The target is GDP-mannose pyrophosphatase from Phycisphaerae.

Target sequence: MEMAANCNADGRRVLFKGAKFDFVELSIPAPGGATLRRQYVQHPGAVIILPILEGPEPMVVLIRNRRHAISADLFELPAGTLERGEEPLKCAARELREETGLTAATISPLGWFYTSPGLSDEKMWAFVARGLTQVGQALEPDEQLTVHPTPATRALSMIQSGELVDAKSMLTLMWAARLGLIPA

Starting minibinder sequence: MKKYKYKFSSDKDALYYLKMIYKNNDGEKAIKLILSVLYSHAKTKFSSKKEREKYVKKILKELEKELQ

In silico complex, binder last:
């Protein structure tokens, strides 16, 4: 077995260093002097943003994003990974602008969740953005995004029809609907 | 300025979004952004430049009417 020679300060071993996240192994003492080994993706954290275009028939701003791991495009809410030392609220404003060209008068926390703790330690903070202003567009190189402003009721029906299958987006939309932030 | 692709499920959705742009930007900037978004959407519907121009004129006329 070829393992990285170095461990993190907390006893984690980097098995493969990725561009945005690492694949690591945690060694855990177990009863009887044994050692448990758990592999997972170590993630810097992420945000997801529900941009609401207010009015009598509110819209949400979805994107269509190419997901190479599954060789498919998915409808998603705007989302992105924290940069080093970046606060989640600042990241939310940055990612909203970068992925949709929008700024918001308010960005308010909805909550946070673990995306898949059996696979990674990724923590995701969810935000609601209101008072939207189109200020232009900034797109990172290599992104394959289409912006899809969509009536909120239609976005929720896309969950039922199977058109929207991205878990973090489904959760955030349904969470907002349960709280009465968008019409069901 | 980077540009995104925009796609709307209906003309009604497009008009709703374009009205937001109009209300939240000054006149000259608003027109530039509206055209950028609308042409992007038109490119997803039509491969012909002639058809795109016809569509854009149609939506702009309807937008003007709704901004009354």
């Amino acid at each position: 077995m070829e393992m990285a020679a170095n461990c993190n300060a907390d006893g984690r071993r980097v098995l493969f260093k990725g561009a945005k996240f690492d694949f690591v192994e945690l060694s855990i003492p177990a009863p009887g002097g044994a050692t448990l080994r758990r592999q997972y993706v170590q993630h810097p954290g992420a945000v997801i943003i529900l941009p609401i275009l207010e009015g009598p028939e509110p819209m949400v701003v979805l994107i269509r994003n190419r997901r190479h791991a599954i060789s498919a495009d998915l409808f998603e809410l705007p989302a992105g990974t924290l940069e080093r030392g970046e606060e989640p609220l600042k990241c939310a404003a940055r990612e909203l602008r970068e992925e949709t060209g929008l700024t918001a008068a308010t960005i308010s926390p909805l909550g946070w969740f673990y995306t898949s703790p059996g696979l990674s330690d990724e923590k995701m903070w969810a935000f609601v953005a209101r008072g939207l202003t189109q200020v232009g567009q900034a797109l990172e190189p290599d992104e394959q995004l289409t912006v899809h402003p969509t009536p909120a009721t239609r976005a929720l029906s896309m969950i039922q029809s199977g058109e929207l299958v991205d878990a973090k987006s489904m959760l955030t939309l349904m969470w907002a609907a349960r709280l009465g932030l968008i019409p069901a | 300025m980077k540009k995104y692709k925009y796609k709307f499920s209906s003309d009604k959705d497009a008009l709703y979004y374009l009205k937001m742009i109009y209300k939240n930007n000054d006149g000259e900037k608003a027109i530039k952004l509206i055209l950028s978004v609308l042409y992007s959407h038109a490119k997803t519907k039509f491969s012909s430049k002639k058809e795109r121009e016809k569509y854009v004129k149609k939506i702009l006329k309807e937008l003007e009417k709704e901004l009354q």

Every structure and outcome here is a computed prediction about the interface, and none is a laboratory measurement.

## Mutant 1: Y6→W and K29→H

We begin with two binder swaps, Y6→W and K29→H. Y6, on the binder's strand, rests against target V147 and hydrogen-bonds to Q134, Q137 and the backbone of T100. K29, in the second helix, only grazes target V135.

This mutant underperforms the starting design in silico. Tryptophan lies against target Q134, Q137, A138, V147 and P149 but makes none of tyrosine's hydrogen bonds, and H29 finds no lasting partner. The missing bonds or the added bulk may be responsible, though we cannot separate the two swaps.

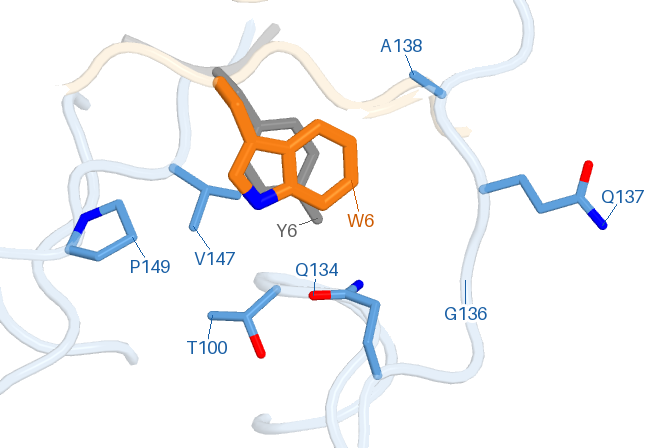
Y6→W, with the old side chain in gray, the new one in orange, and target residues including T100, Q134 and V147 in blue. The close-ups each come from a single predicted structure, whose polar contacts are dashed; some don't hold up in repeat predictions, and the text doesn't count them.

## Mutant 2: K5→R and K12→L

Next come K5→R and K12→L. On the strand, K5 touches target T146 and pairs its backbone with V147. In the first helix, K12 forms a salt bridge with target E57.

Predicted binding is essentially unchanged, so we keep the starting design. Arginine preserves the backbone pairing and also reaches target P141, while leucine gives up the salt bridge. Either that bridge contributes little or the two swaps offset each other.

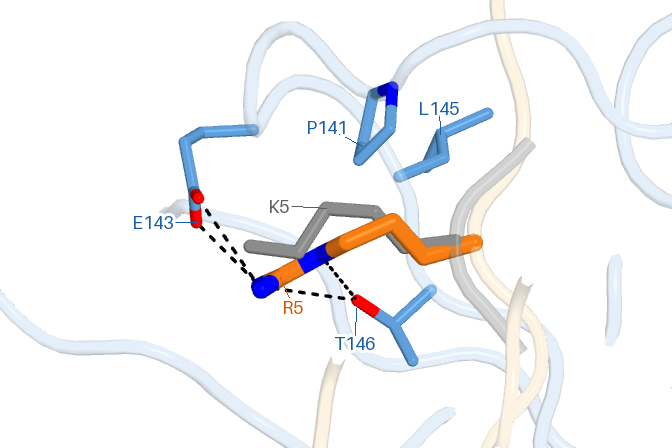
K5→R beside target P141, E143, L145 and T146.

## Mutant 3: Y4→N and N24→I

Now consider Y4→N with N24→I. The loop residue Y4 nestles among target E99, T100, G101, Q137, A138, L139 and V147, hydrogen-bonding to the backbones of R97, E98 and A138. N24, in the first helix, touches target T133 and bonds to the backbone of L132.

The predicted effect is strongly negative. The binder can no longer be placed reliably, so we have no new contacts to inspect. A small, polar asparagine plausibly fills tyrosine's space poorly, and isoleucine's side chain cannot hydrogen-bond; either could matter.

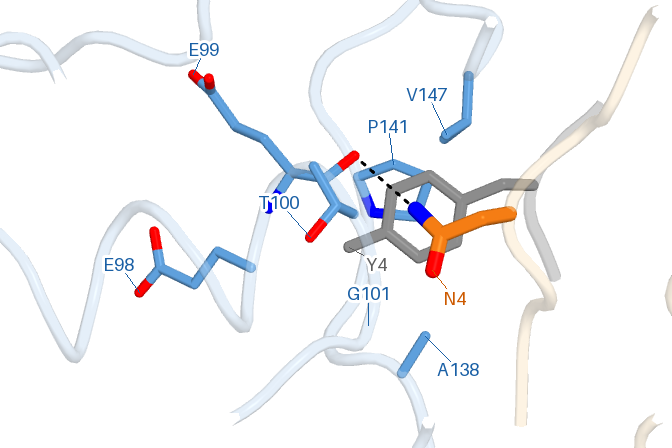
Y4→N among target E99, T100, A138 and V147.

## Mutant 4: M1→F and Y4→L

Here Y4→L replaces the same well-connected tyrosine, and M1→F replaces a terminal methionine that just brushes target G136.

The pair outperforms the starting design in silico and becomes the running best. Leucine sits against target E99, T100, L145 and V147, while F1 hardly engages. Nearby, binder K2 gains a salt bridge to target E99. Tyrosine's hydrogen bonds thus seem dispensable, and nonpolar packing may be what position 4 needs, although neither swap is tested alone.

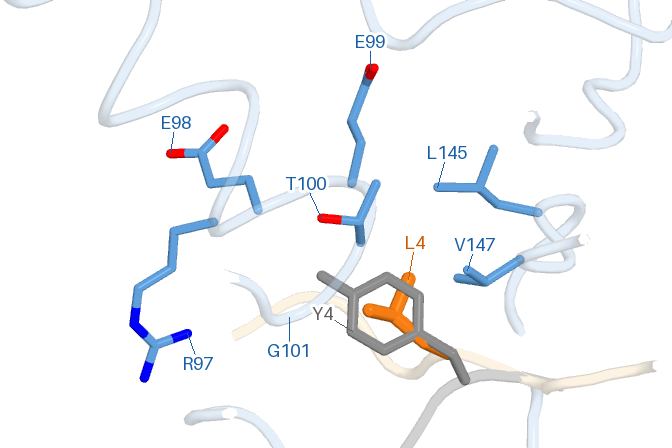
Y4→L with target E99, T100, L145 and V147.

## Mutant 5: K7→S

Carrying F1 and L4 forward, we come to K7→S. This strand lysine lies against target H148 and shares a backbone hydrogen bond with V147.

Predicted binding is improved, and S7 joins the running best. Serine keeps the strand pairing and bonds to target H148 through both its backbone and its side chain. Binder S9 now bonds to that histidine too, although K2 loses its salt bridge. A short hydroxyl-bearing side chain probably suits this edge of the target better than a long, charged one.

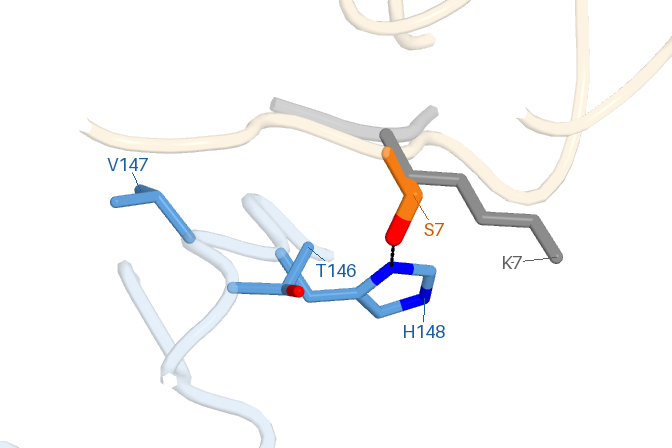
K7→S alongside target T146, V147 and H148.

## Mutant 6: Y17→H

What happens with Y17→H? From the first helix, Y17 contacts target P149 and Q134 and hydrogen-bonds to the latter.

This swap is expected to reduce affinity sharply. Histidine still bonds to target Q134 and touches P149, but the packing against Q134 goes, as does the side-chain bond from binder S7 to target H148. These modest changes hardly explain so large an effect. Perhaps the smaller, more polar ring fills the space less well.

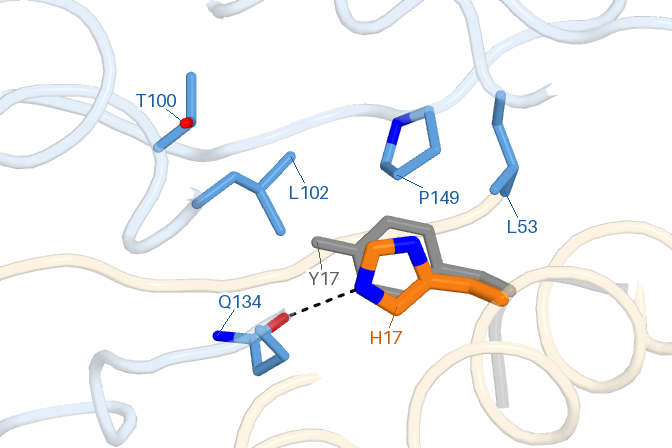
Y17→H amid target L53, L102, Q134 and P149.

## Mutant 7: D13→V and Y16→W

Staying on that helix, we have D13→V and Y16→W. D13 contacts target M59 and P151. Y16 leans on target E57 and M59 and bonds to the backbones of E54 and E57.

The combination is predicted to be highly deleterious. Valine adds a contact with target P149, and tryptophan lies over G55, P56 and M59 without the backbone bonds. Binder S9 also loses its bond to target H148. Added nonpolar surface apparently fails to replace the polar interactions, but we cannot say which swap costs more.

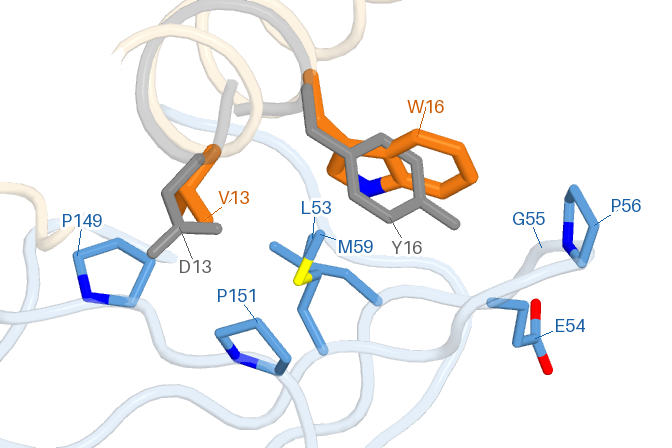
D13→V and Y16→W facing target G55, P56, M59 and P151.

## Mutant 8: F1→Y and N24→M

The swaps here are F1→Y and N24→M. F1 only skims target L139 and E140, while N24 bonds to the backbone of target L132.

Relative to the running best, predicted binding is reduced. Both new side chains make only glancing contact, and methionine cannot keep asparagine's bond. That loss is the visible change, but it need not be the cause, and the contacts leave the result unexplained.

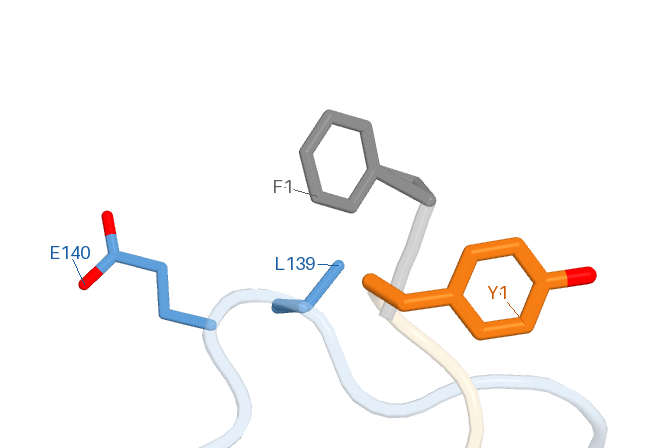
F1→Y near target L139 and E140.

## Mutant 9: Y6→R and Y17→W

Two tyrosines change together in Y6→R and Y17→W. Both hydrogen-bond to target Q134. Y6 also engages target V147 and the T100 backbone, and Y17 rests on target P149.

In silico, the mutant underperforms by a wide margin, and no dependable arrangement of the complex emerges. Arginine may bring charge into a partly buried spot, and tryptophan may be too bulky for position 17.

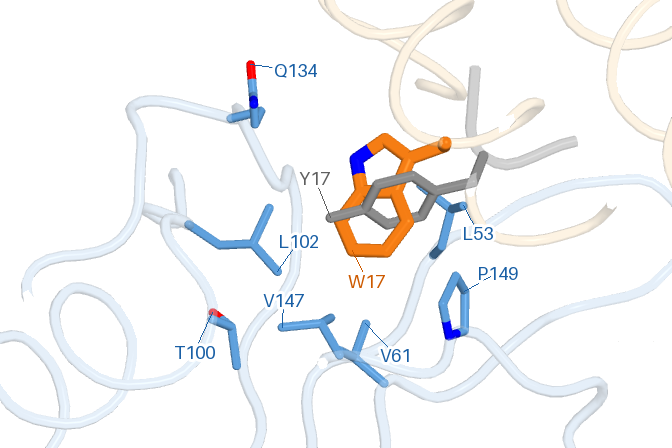
Y17→W surrounded by target L53, L102, Q134 and P149.

## Mutant 10: M20→F

Now take M20→F on its own. This methionine, in the first helix, touches target L53.

The swap is predicted to be neutral, so the running best keeps methionine. The ring spreads across target L53, L102, L132 and T133, but binder Y16 and N24 lose their bonds to the backbones of target E54 and L132, respectively. Broader hydrophobic packing may roughly balance those losses.

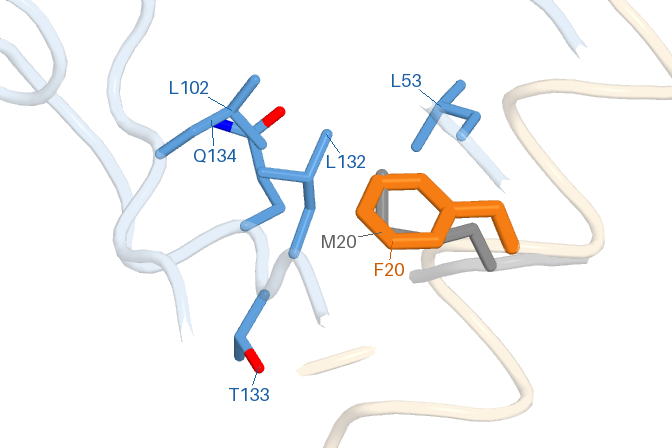
M20→F against target L53, L102, L132 and T133.

## Mutant 11: F8→K and Y16→A

This mutant combines F8→K and Y16→A. F8, in the loop after the strand, sits on target P149. Y16 covers target E57 and M59 and bonds to the neighbouring loop's backbone.

Predicted binding is greatly reduced, and the binder's position becomes uncertain. Lysine is a poor substitute for a nonpolar ring, and alanine lacks tyrosine's reach, so the loss of either aromatic could be to blame.

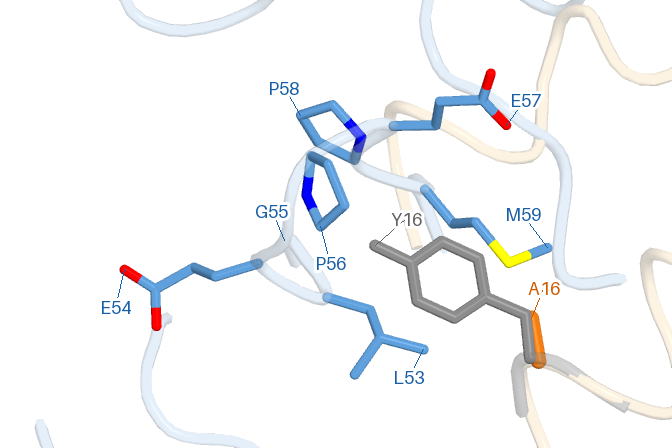
Y16→A, overlaid on the running best's pose, with target E54, E57 and M59.

## Mutant 12: Y17→G and L33→Q

Y17→G and L33→Q both alter neighbours of target Q134. Y17 bonds to it and also touches target P149, while L33 meets it from the binder's second helix.

We see a large negative predicted effect, with no trustworthy model of the complex. Glycine removes the whole side chain and tends to destabilize helices, so both the interface and the fold may suffer. Glutamine's share is unknown.

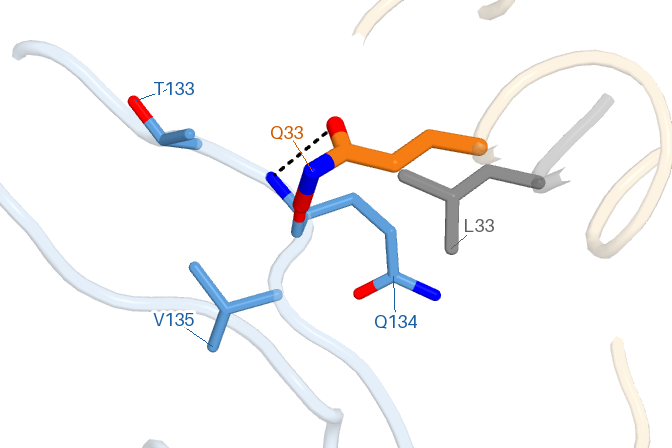
L33→Q near target T133, Q134 and V135.

## Mutant 13: Y6→F and S7→K

Back on the strand, Y6→F removes the hydroxyl that bonds to target T100 and Q134. S7→K restores lysine where serine bonds to target H148.

Together they are expected to reduce affinity. F6 contacts target Q134, A138 and V147, and K7 retains the strand pairing, but binder positions 7 and 9 both lose their bonds to target H148. Since K7→S alone is predicted to help, its reversal is a likely contributor.

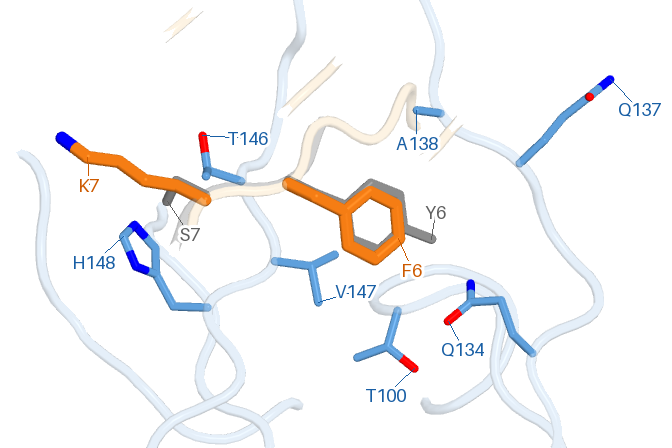
Y6→F and S7→K with target T100, Q134, V147 and H148.

## Mutant 14: S9→D

With S9→D, a negative charge replaces the loop serine that hydrogen-bonds to target H148.

The predicted effect is negligible, and serine stays. Aspartate keeps the bond and adds a salt bridge to target R154. The cost of drawing charged groups away from water may cancel their attraction.

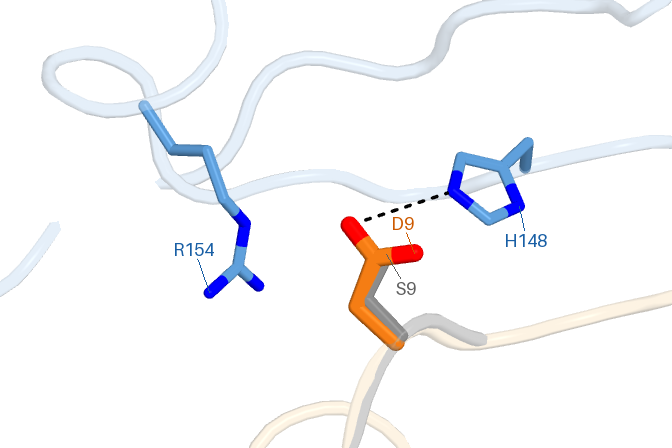
S9→D beside target H148 and R154.

## Mutant 15: S36→A

In the second helix, S36→A changes a serine that has no persistent contact with the target.

This leaves predicted binding about the same, and the swap is not carried forward. Alanine makes no lasting contact either, which probably explains the indifference, even though binder L4 picks up target P141.

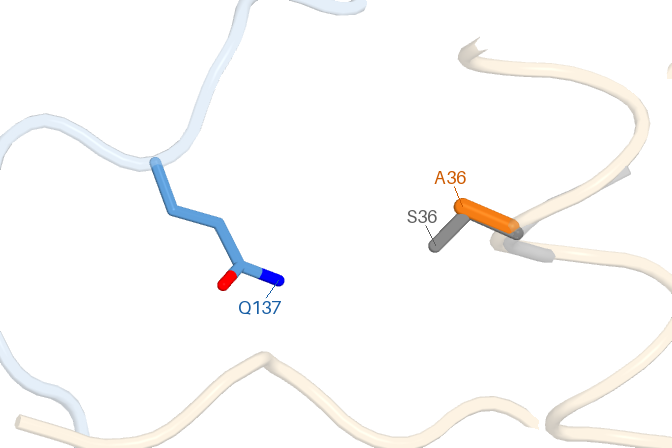
S36→A shown with target Q137.

## Mutant 16: Y6→F and M20→F

Two familiar swaps now meet, Y6→F and M20→F. Recall that Y6 touches target V147 and bonds to T100 and Q134, while M20 contacts target L53.

The pair is predicted to be beneficial and gives us a new running best. F6 stays on target V147, and F20 spans target L53, L102, L132, T133 and Q134. Binder K2 and K5 gain bonds to the backbones of target A138 and E143, while binder Y16 and N24 lose theirs to target E54 and L132. Because M20→F alone is neutral in silico, Y6→F appears to help when F20 is present. Perhaps shedding the hydroxyl lets the binder settle differently around the new ring.

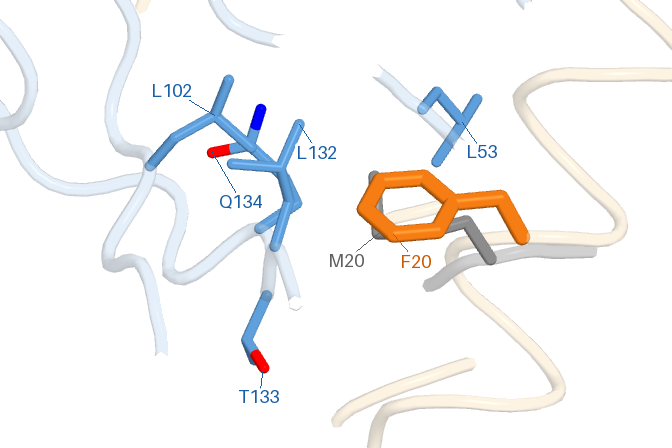
M20→F among target L53, L102, L132, T133 and Q134.

## Mutant 17: F6→M and F20→S

From that design, F6→M replaces the ring on target V147, and F20→S replaces the ring on the patch around target L53 and L102.

The mutant heavily underperforms in silico. Methionine reaches target V147 and P149, but serine touches only target L53. Binder K2 and N25 also lose bonds to the target's backbone. Uncovering the hydrophobic patch is a plausible cause, though the swap at position 6 may contribute.

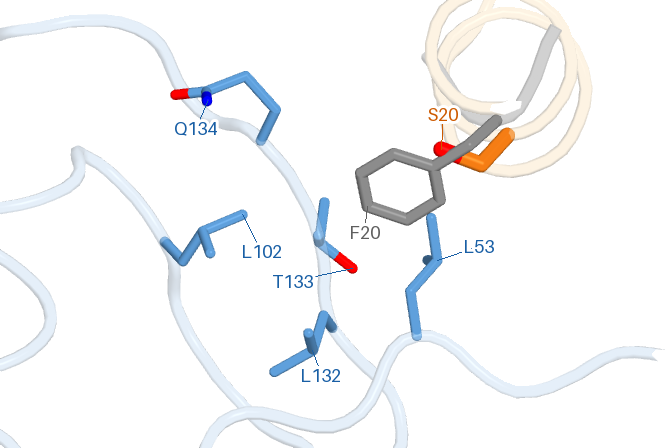
F20→S facing target L53, L102, L132 and T133.

## Mutant 18: Y17→N

Y17→N acts on a tyrosine that now lies against target L53 and P149 while bonding to Q134.

The swap is predicted to be severely deleterious, leaving the binder without a well-defined placement. Asparagine can hydrogen-bond, but it presumably lacks the length and ring surface to connect these target residues, much as we suspect for histidine.

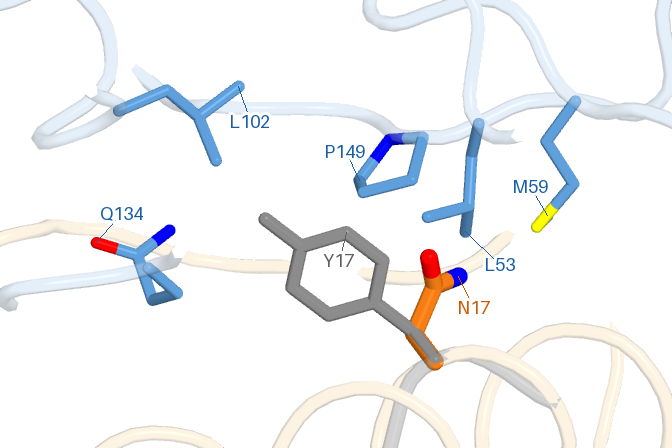
Y17→N, superimposed on the running best's pose, with target L53, Q134 and P149.

## What the predictions favor

The overall best is mutant 16, which carries M1→F, Y4→L, Y6→F, K7→S and M20→F. Its predicted binding is greatly improved over the start, and its interface is modelled with confidence.

Final sequence: FKKLKFSFSSDKDALYYLKFIYKNNDGEKAIKLILSVLYSHAKTKFSSKKEREKYVKKILKELEKELQ

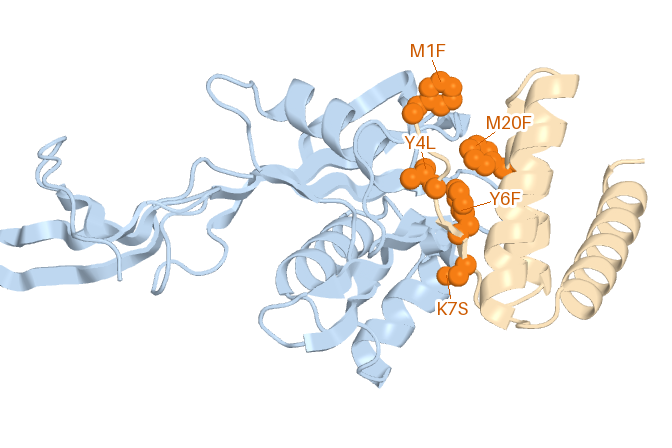
The whole final complex, with the target in pale blue, the binder in pale orange, and side chains that differ from the start as orange spheres.

So what does this target want? The predictions favor a binder strand whose positions 5 and 7 pair with the backbone of target V147, with a small hydrogen-bonding serine at 7 facing target H148. Nonpolar leucine suits position 4, near target T100, although it is only tested together with F1.

On the first helix, they favor tyrosine at 17, with its ring against target L53 and P149 and its hydroxyl toward Q134. Every mutant that replaces it fares far worse in silico. Phenylalanine at 20 covers the target's leucine-rich patch and is favored in combination with phenylalanine at 6. Binder F8, D13 and Y16 also look worth keeping, though that evidence comes from paired swaps.

The predictions argue against trading the interface aromatics for small or charged residues, and no mutant with tryptophan at 6, 16 or 17 is favored. They are largely indifferent to salt bridges at binder positions 9 and 12. What they favor is well-fitted nonpolar packing, with hydrogen bonds to target H148, Q134 and the backbone of V147.